Antibody Fv designs against an ANTAR domain-containing protein

The target is an ANTAR domain-containing protein from Hyphomicrobiales, possibly one domain of it: MDYAHTDDGCFDDSALLVMGVAFDDACRSLRHLSRNYQTRELLALRIVGAAIRGERDPIRLCSQATSGLHVANGAELMSA

The starting Fv is: VH: QVQLKESGPGLVAPSQSLSITCTVSGFPIILYDVNWVRQPPGKGLEWLGMIKFFDNTDYNSALKSRLSISKDNSKSQVFLKMNSLHTDDTARYYCARGDEEGIDYWGQGTTLTVSS VL: DIQMTQSPASLSASVGETVTITCRASGNIYNYLAWYQQKQGKSPQLLVYYADDLADGVPSRFSGSGSGTQYSLKINSLQPEDFGSYYCQHLYGSQHTFGGGTKLEIK

Predicted structure:
């Protein structure tokens, strides 16, 4: 459980900032699904994984984190 | 199962600093926002700030120069520090878990009196 | 920074009545508005999040509504246990400001 240890060991302050922005944006886009502990953990792990691979754009971090989750939230209604 | 408990000094002299510890259980503090909120006697709630995912922090802009929020994930603790205390800082101080849409679990609060 | 204006500051009503408390934001808060109840001597409790979603365990006689800059909490069929103070809070952006509060007294 392990994203906390990754924070401490892998990322500088500027990376942590953009990862935090991406997490906030991902949670807001998913709304009540993001209140669920399991969803929040999944988002965190996906953001950490993308950041380990070098991603630093908060928009792309957020998009990668939420991939496939908007269908469960019903956000497909008029999303375009 | 989610619990938060504040522990602070109770009484502090003006111009000194406040340190309050929030000890939590039942959730990992890295996944949620931990907020600090105060309430002067007989008055309303005032949001002080929060520590968010990946240690991002936001502070009440009117108080930002005097506030610092930090945490220790391994101890499940969140810390509030406030410098240059005034008697107007007399209040009950709460730590509270929230997310982007609300604050759903509150500690019982701890009273701080700032008096000479 | 977005300011929150909550009204009324105090309210007296009888058991069984319906009451409405309002909050106005100085700018659009995009439904990031929560309502809290605080009984005398107790910590606040979440009633409503995201303008109109009822928190778990909250009786259905409570409801939230609104959008943009104007939001309301409605309490239908007021019960004796509903007295206390009520607060709105916006959670839009980096400042998560509370309204001034409403004290509800039941007669």
């Amino acid at each position: 459980m392990d994203y906390a240890h990754t924070d401490d060991g892998c990322f500088d302050d500027s990376a942590l900032l953009v990862m935090g922005v991406a997490f906030d944006d991902a949670c807001r886009s998913l709304r009540h699904l993001s209140r669920n502990y399991q969803t929040r953990e999944l988002l965190a792990l996906r953001i950490v994984g993308a950041a380990i691979r070098g991603e630093r754009d908060p928009i792309r971090l957020c998009s990668q984190a939420t991939s496939g989750l908007h269908v469960a939230n019903g956000a497909e209604l008029m999303s375009a | 199962q989610v619990q938060l408990k504040e522990s602070g000094p109770g009484l502090v002299a003006p111009s000194q600093s406040l340190s309050i510890t929030c000890t939590v259980s039942g959730f990992p503090i890295i996944l949620y926002d931990v907020n600090w909120v105060r309430q002067p006697p007989g008055k309303g709630l005032e949001w002080l700030g929060m520590i968010k995912f990946f240690d991002n922090t936001d502070y009440n802009s009117a108080l930002k120069s005097r506030l610092s929020i930090s945490k220790d994930n391994s101890k499940s603790q969140v810390f509030l520090k406030m410098n240059s205390l005034h008697t107007d800082d007399t209040a009950r101080y709460y730590c509270a878990r929230g997310d982007e849409e609300g604050i759903d679990y509150w500690g019982q609060g701890t009273t701080l009196t700032v008096s000479s | 920074d977005i300011q929150m204006t909550q009204s009324p500051a105090s309210l007296s009503a009888s058991v069984g009545e319906t009451v409405t408390i309002t909050c106005r934001a100085s700018g659009n808060i995009y439904n990031y508005l929560a309502w809290y109840q605080q009984k005398q001597g107790k910590s606040p409790q979440l009633l409503v999040y995201y303008a109109d979603d009822l928190a778990d365990g909250v009786p259905s006689r409570f409801s939230g509504s609104g959008s943009g800059t104007q939001y309301s909490l409605k309490i239908n069929s007021l019960q004796p246990e509903d007295f206390g103070s009520y607060y709105c809070q916006h959670l839009y952006g980096s400042q998560h400001t509370f309204g001034g509060g409403t004290k509800l007294e039941i007669k």

The site is largely helical. Target L16, L17, M19, F23, A44, I47 and V48 form a hydrophobic patch facing CDR-H2, while Y3 and Y37 meet CDR-H1. Target R28, R31, R35 and R40, with the acidic D24, form a charged region engaged mainly by CDR-H3 and the light chain. Binder residues are marked heavy or light, all others belong to the target, and numbering is sequential along each chain. All structures and outcomes here are model predictions, untested by experiment. Each design is made from the incumbent, the best design so far.

The first design makes light Y32V in CDR-L1, replacing a tyrosine that lies against R28. Predicted affinity is lower. Valine keeps no steady target contact, which suggests that it is too short to replace a ring resting on the arginine.

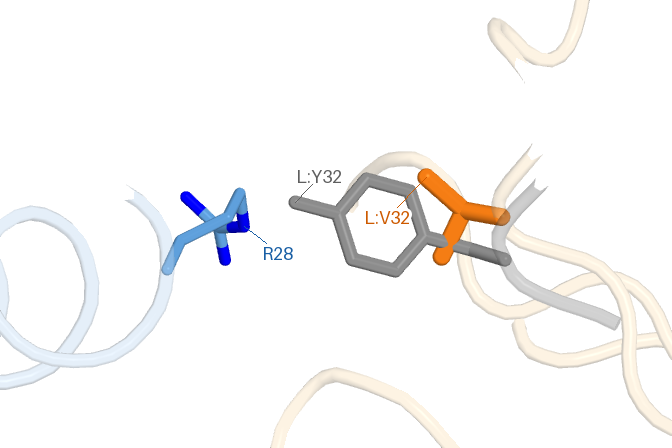
Light Y32V beside target R28, with the old side chain gray, the new one orange and the target blue. In every panel, a dashed line is a polar contact in that particular model; some don't hold up in repeat predictions, and the text doesn't count them.

Heavy P28S and heavy G102A come together. The CDR-H1 proline rests on Y37, and the CDR-H3 glycine grazes R35. The pair ranks higher and becomes the incumbent. Serine only brushes Y37, and alanine has no steady contact. Heavy D33 loses its like-charge approach to D24, heavy K52 its salt bridge to D24, and heavy F53 its contact with A44. Altered loop geometry or reduced repulsion may help, but neither substitution can be credited alone.

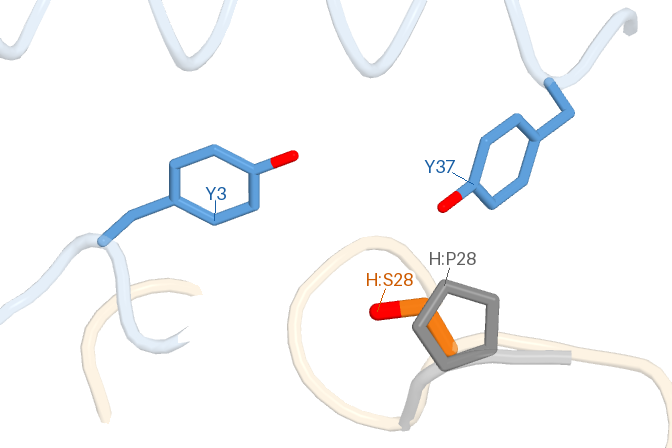
Heavy P28S with target Y3 and Y37.

Heavy E100D shortens a CDR-H3 glutamate that lies against C27 and R28, forms a salt bridge with R40 and sits near the like charge of D24. The calculation disfavors it. Aspartate only skims D24, C27 and R28, and the R40 bridge is gone, although heavy K52 and heavy F53 recover their lost contacts. Reach probably matters here.

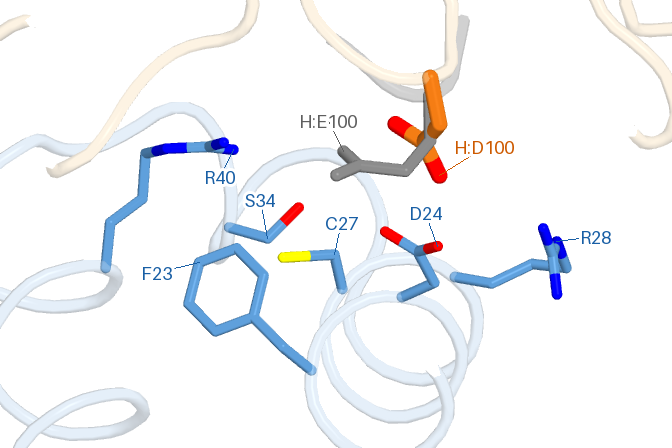
Heavy E100D among target D24, C27, R28 and R40.

Heavy D58S replaces a CDR-H2 aspartate with no lasting target contact. The ranking is about the same, so the incumbent stays. Serine also stays clear of the target, and the return of the heavy K52 bridge to D24 brings no evident benefit.

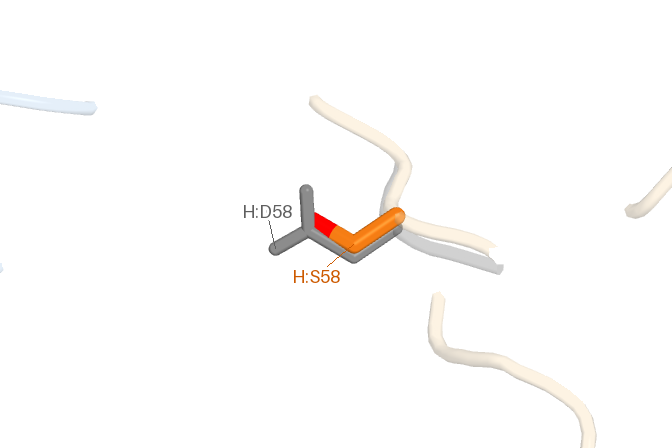
Heavy D58S, with no target residue near enough to draw.

Heavy F53R puts arginine where a CDR-H2 phenylalanine covers G20, F23 and D24. Predicted affinity is far lower. The model cannot place this variant reliably, so its contacts are unknown. A plausible cause is the cost of burying a charge against the nonpolar surface around F23.

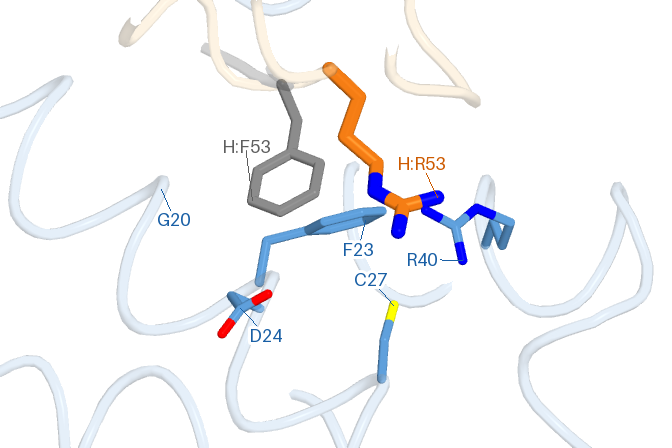
Heavy F53R laid onto the incumbent's pose, near target G20, F23, D24 and R40.

Heavy I30V and heavy Y32F are combined in CDR-H1. The isoleucine touches M1 and Y3, while the tyrosine lies on R40 and hydrogen-bonds to the R35 backbone. The predicted effect is neutral, and neither is kept. Valine meets Y3 and A4, and phenylalanine loses the hydrogen bond but contacts Y37 and R40. New packing may offset the lost bond, though the individual effects cannot be separated.

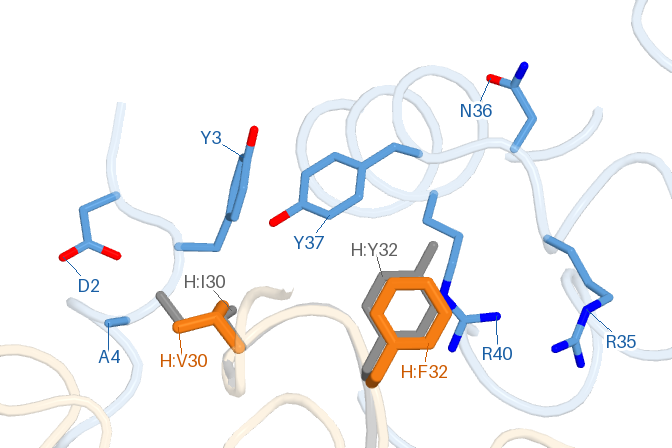
Heavy I30V and heavy Y32F with target Y3, A4, R35, Y37 and R40.

Heavy F54W enlarges a CDR-H2 ring that contacts L16, M19, G20, F23, A44, I47 and V48. This design ranks lower. Tryptophan picks up Y3 and A4 but leaves G20, F23 and A44, and heavy N56 loses its hold on L16 and L17. The larger ring may keep the loop from settling against the patch.

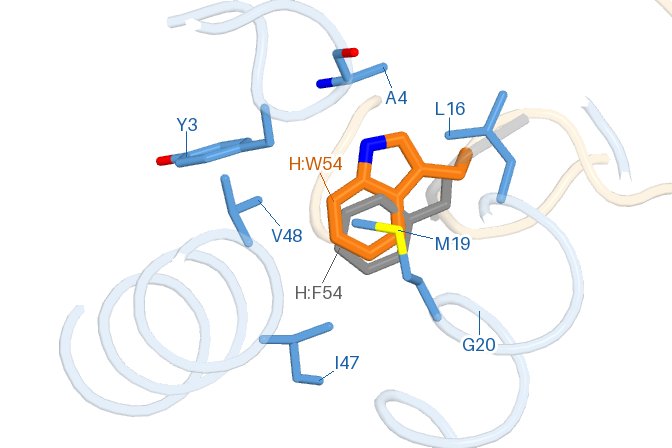
Heavy F54W among target Y3, A4, L16, M19, I47 and V48.

Heavy N56L replaces a CDR-H2 asparagine that hydrogen-bonds to the L16 backbone and touches L17. Predicted affinity is essentially unchanged, and asparagine stays. Leucine lies against L17 and G20, apparently exchanging the hydrogen bond for nonpolar contact of similar worth.

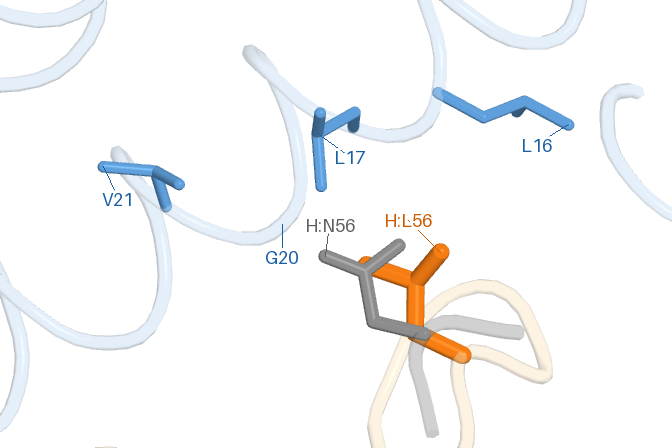
Heavy N56L with target L16, L17 and G20.

Heavy L31D changes a CDR-H1 leucine that sits among Y3, Y37, R40 and E41 and makes a backbone hydrogen bond to R40. The predicted effect is strongly negative. No dependable pose emerges. Aspartate would remove nonpolar packing against the tyrosines and bring a negative charge near E41, either of which could explain the result.

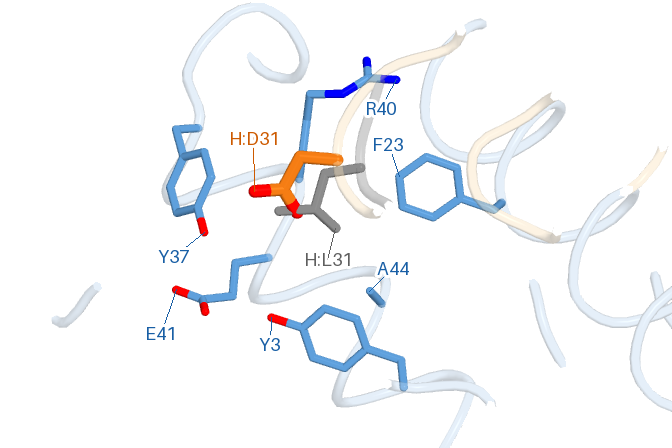
Heavy L31D laid onto the incumbent's pose, among target Y3, Y37, R40 and E41.

Light Y50F removes the hydroxyl from a CDR-L2 tyrosine resting on R31. The design ranks level with the incumbent and is not adopted. Phenylalanine keeps the contact, so the hydroxyl appears dispensable.

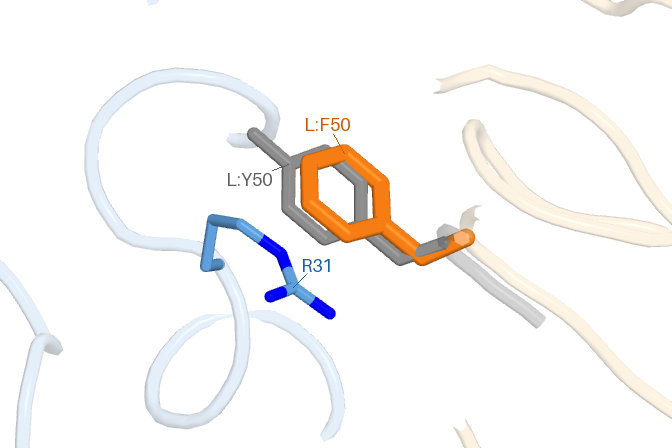
Light Y50F beside target R31.

Heavy E100Q puts an amide in place of the carboxylate that pairs with R40 and lies near D24, on a side chain that also touches C27 and R28. It is favored by the calculation and joins heavy P28S and heavy G102A in the incumbent. Glutamine keeps the packing, hydrogen-bonds to both D24 and R40, and has a backbone hydrogen bond to R28. Heavy F53 also gains Y3 and A44. Taken with the aspartate result, this suggests that length is useful here, and that a neutral group able to donate and accept hydrogen bonds suits oppositely charged neighbors.

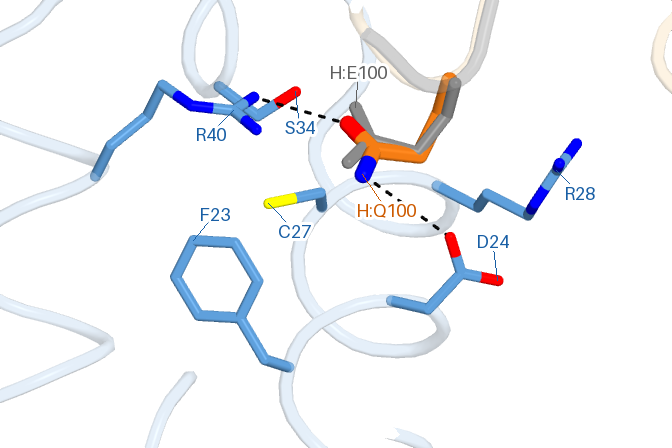
Heavy E100Q among target D24, C27, R28 and R40.

Light Y50W sets a larger ring where tyrosine meets R31. Predicted affinity hardly moves, and tyrosine is retained. Tryptophan contacts the same arginine, so any of these aromatic faces seems adequate.

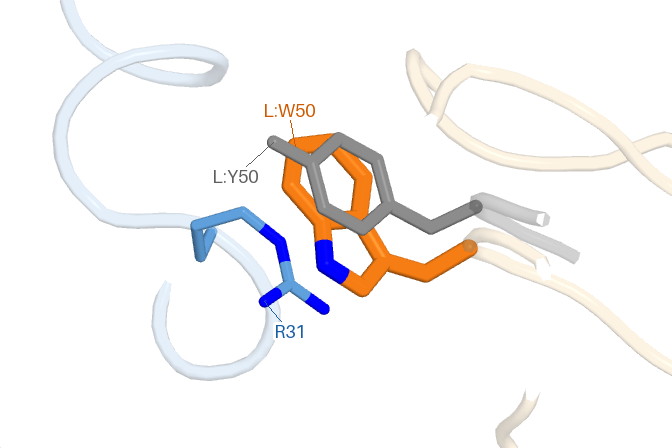
Light Y50W beside target R31.

Heavy N56R replaces the asparagine that touches L17 and bonds to the L16 backbone. The calculation shows no clear preference, leaving the incumbent in place. Arginine contacts L17 and G20, hydrogen-bonds to the G20 backbone and forms a salt bridge with D24, as heavy K52 now does too. Meanwhile heavy I30 loses M1, and heavy F54 loses Y3 and I47. The gains and losses may cancel.

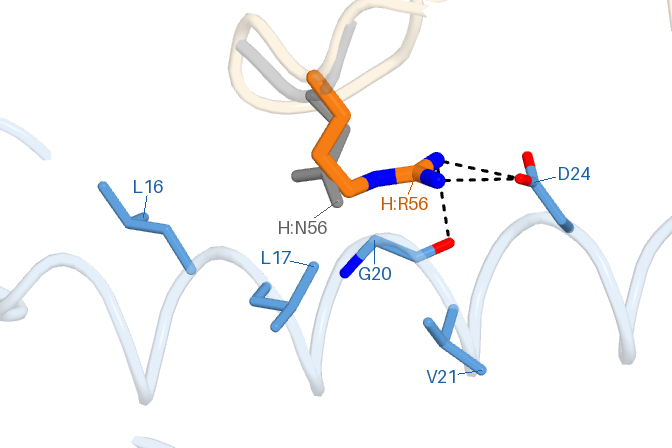
Heavy N56R with target L16, L17, G20 and D24.

Light G93D adds an acidic side chain in CDR-L3, where glycine has no regular target contact. The rank is about the same, and glycine stays. Aspartate finds no target partner either, and heavy Q100 loses its backbone bond to R28 without evident cost.

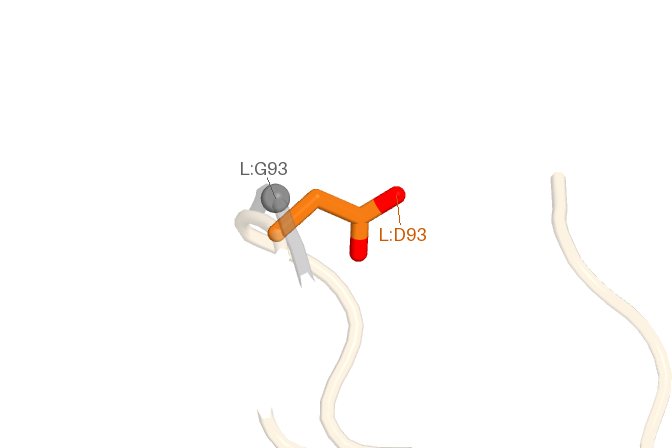
Light G93D, with no target residue near enough to draw.

Heavy D99N neutralizes a CDR-H3 aspartate that forms a salt bridge with R35. The predicted effect is negligible, and the substitution is not carried forward. Asparagine only grazes R35 and R40, and the heavy D104 bridge to R35 also disappears. The contacts do not explain why these losses cost so little.

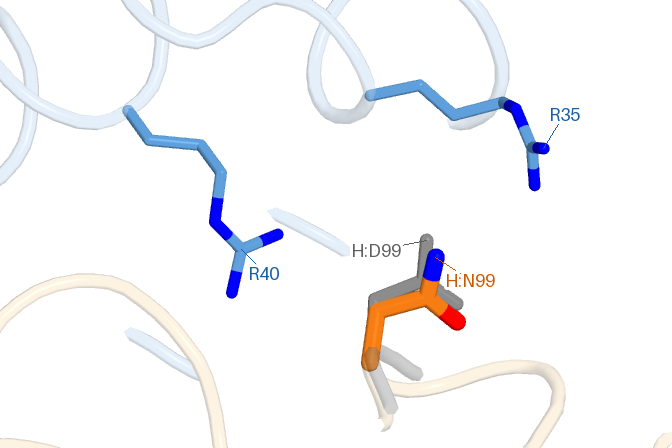
Heavy D99N with target R35 and R40.

Heavy F54A removes the ring that, in this incumbent, contacts Y3, L16, M19, G20, I47 and V48. Predicted affinity is higher, making this the new incumbent. Alanine touches only L16, but heavy F53 gains M19 and heavy L31 gains packing against R40, while heavy Q100 loses its backbone bond to R28. Since tryptophan ranks lower at this position, a smaller side chain may let the neighbors seat better, although the contacts alone do not establish that.

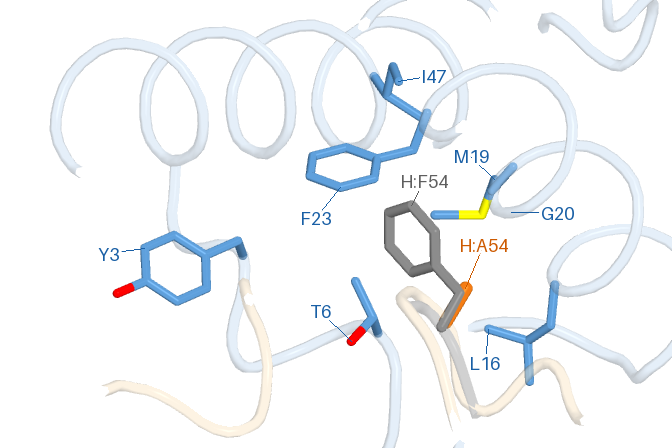
Heavy F54A among target Y3, L16, M19, G20 and I47.

The best design overall carries heavy P28S, F54A, E100Q and G102A, with the light chain unchanged. It ranks far higher than the start, and its interface is predicted with confidence. Its sequence is: VH: QVQLKESGPGLVAPSQSLSITCTVSGFSIILYDVNWVRQPPGKGLEWLGMIKFADNTDYNSALKSRLSISKDNSKSQVFLKMNSLHTDDTARYYCARGDQEAIDYWGQGTTLTVSS VL: DIQMTQSPASLSASVGETVTITCRASGNIYNYLAWYQQKQGKSPQLLVYYADDLADGVPSRFSGSGSGTQYSLKINSLQPEDFGSYYCQHLYGSQHTFGGGTKLEIK

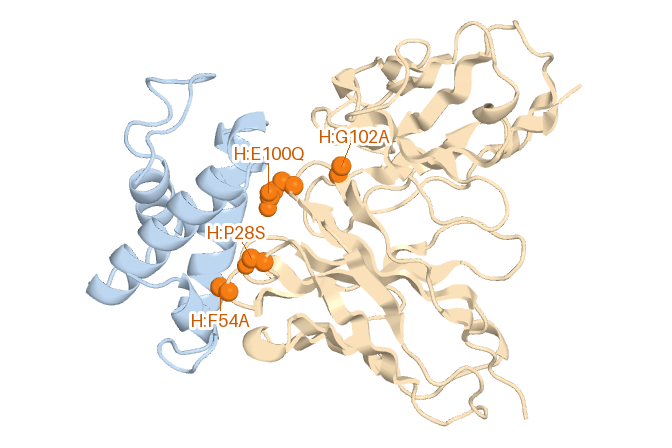
The final complex, with the target pale blue, the binder pale orange and side chains that differ from the start as orange spheres.

Against this target, the predictions favor nonpolar anchors at heavy L31, against Y37, R40 and E41, and at heavy F53, against M19, F23 and A44. They favor a small residue at heavy 54, a glutamine at heavy 100 that reaches both D24 and R40, and tyrosine over valine at light 32 against R28. Heavy S28 and heavy A102 are supported only as a pair.

Heavy E101 and light D53 pair with R31 in the model, but their importance is untested, and the bridges from heavy D99 and heavy D104 to R35 appear to add little. Light 50 accepts each aromatic tried, while heavy 56, heavy 58 and light 93 tolerate their substitutions without predicted gain. The predictions argue most strongly against aspartate at heavy 31 and arginine at heavy 53, and also against added bulk at heavy 54 or a shorter side chain at heavy 100 or light 32.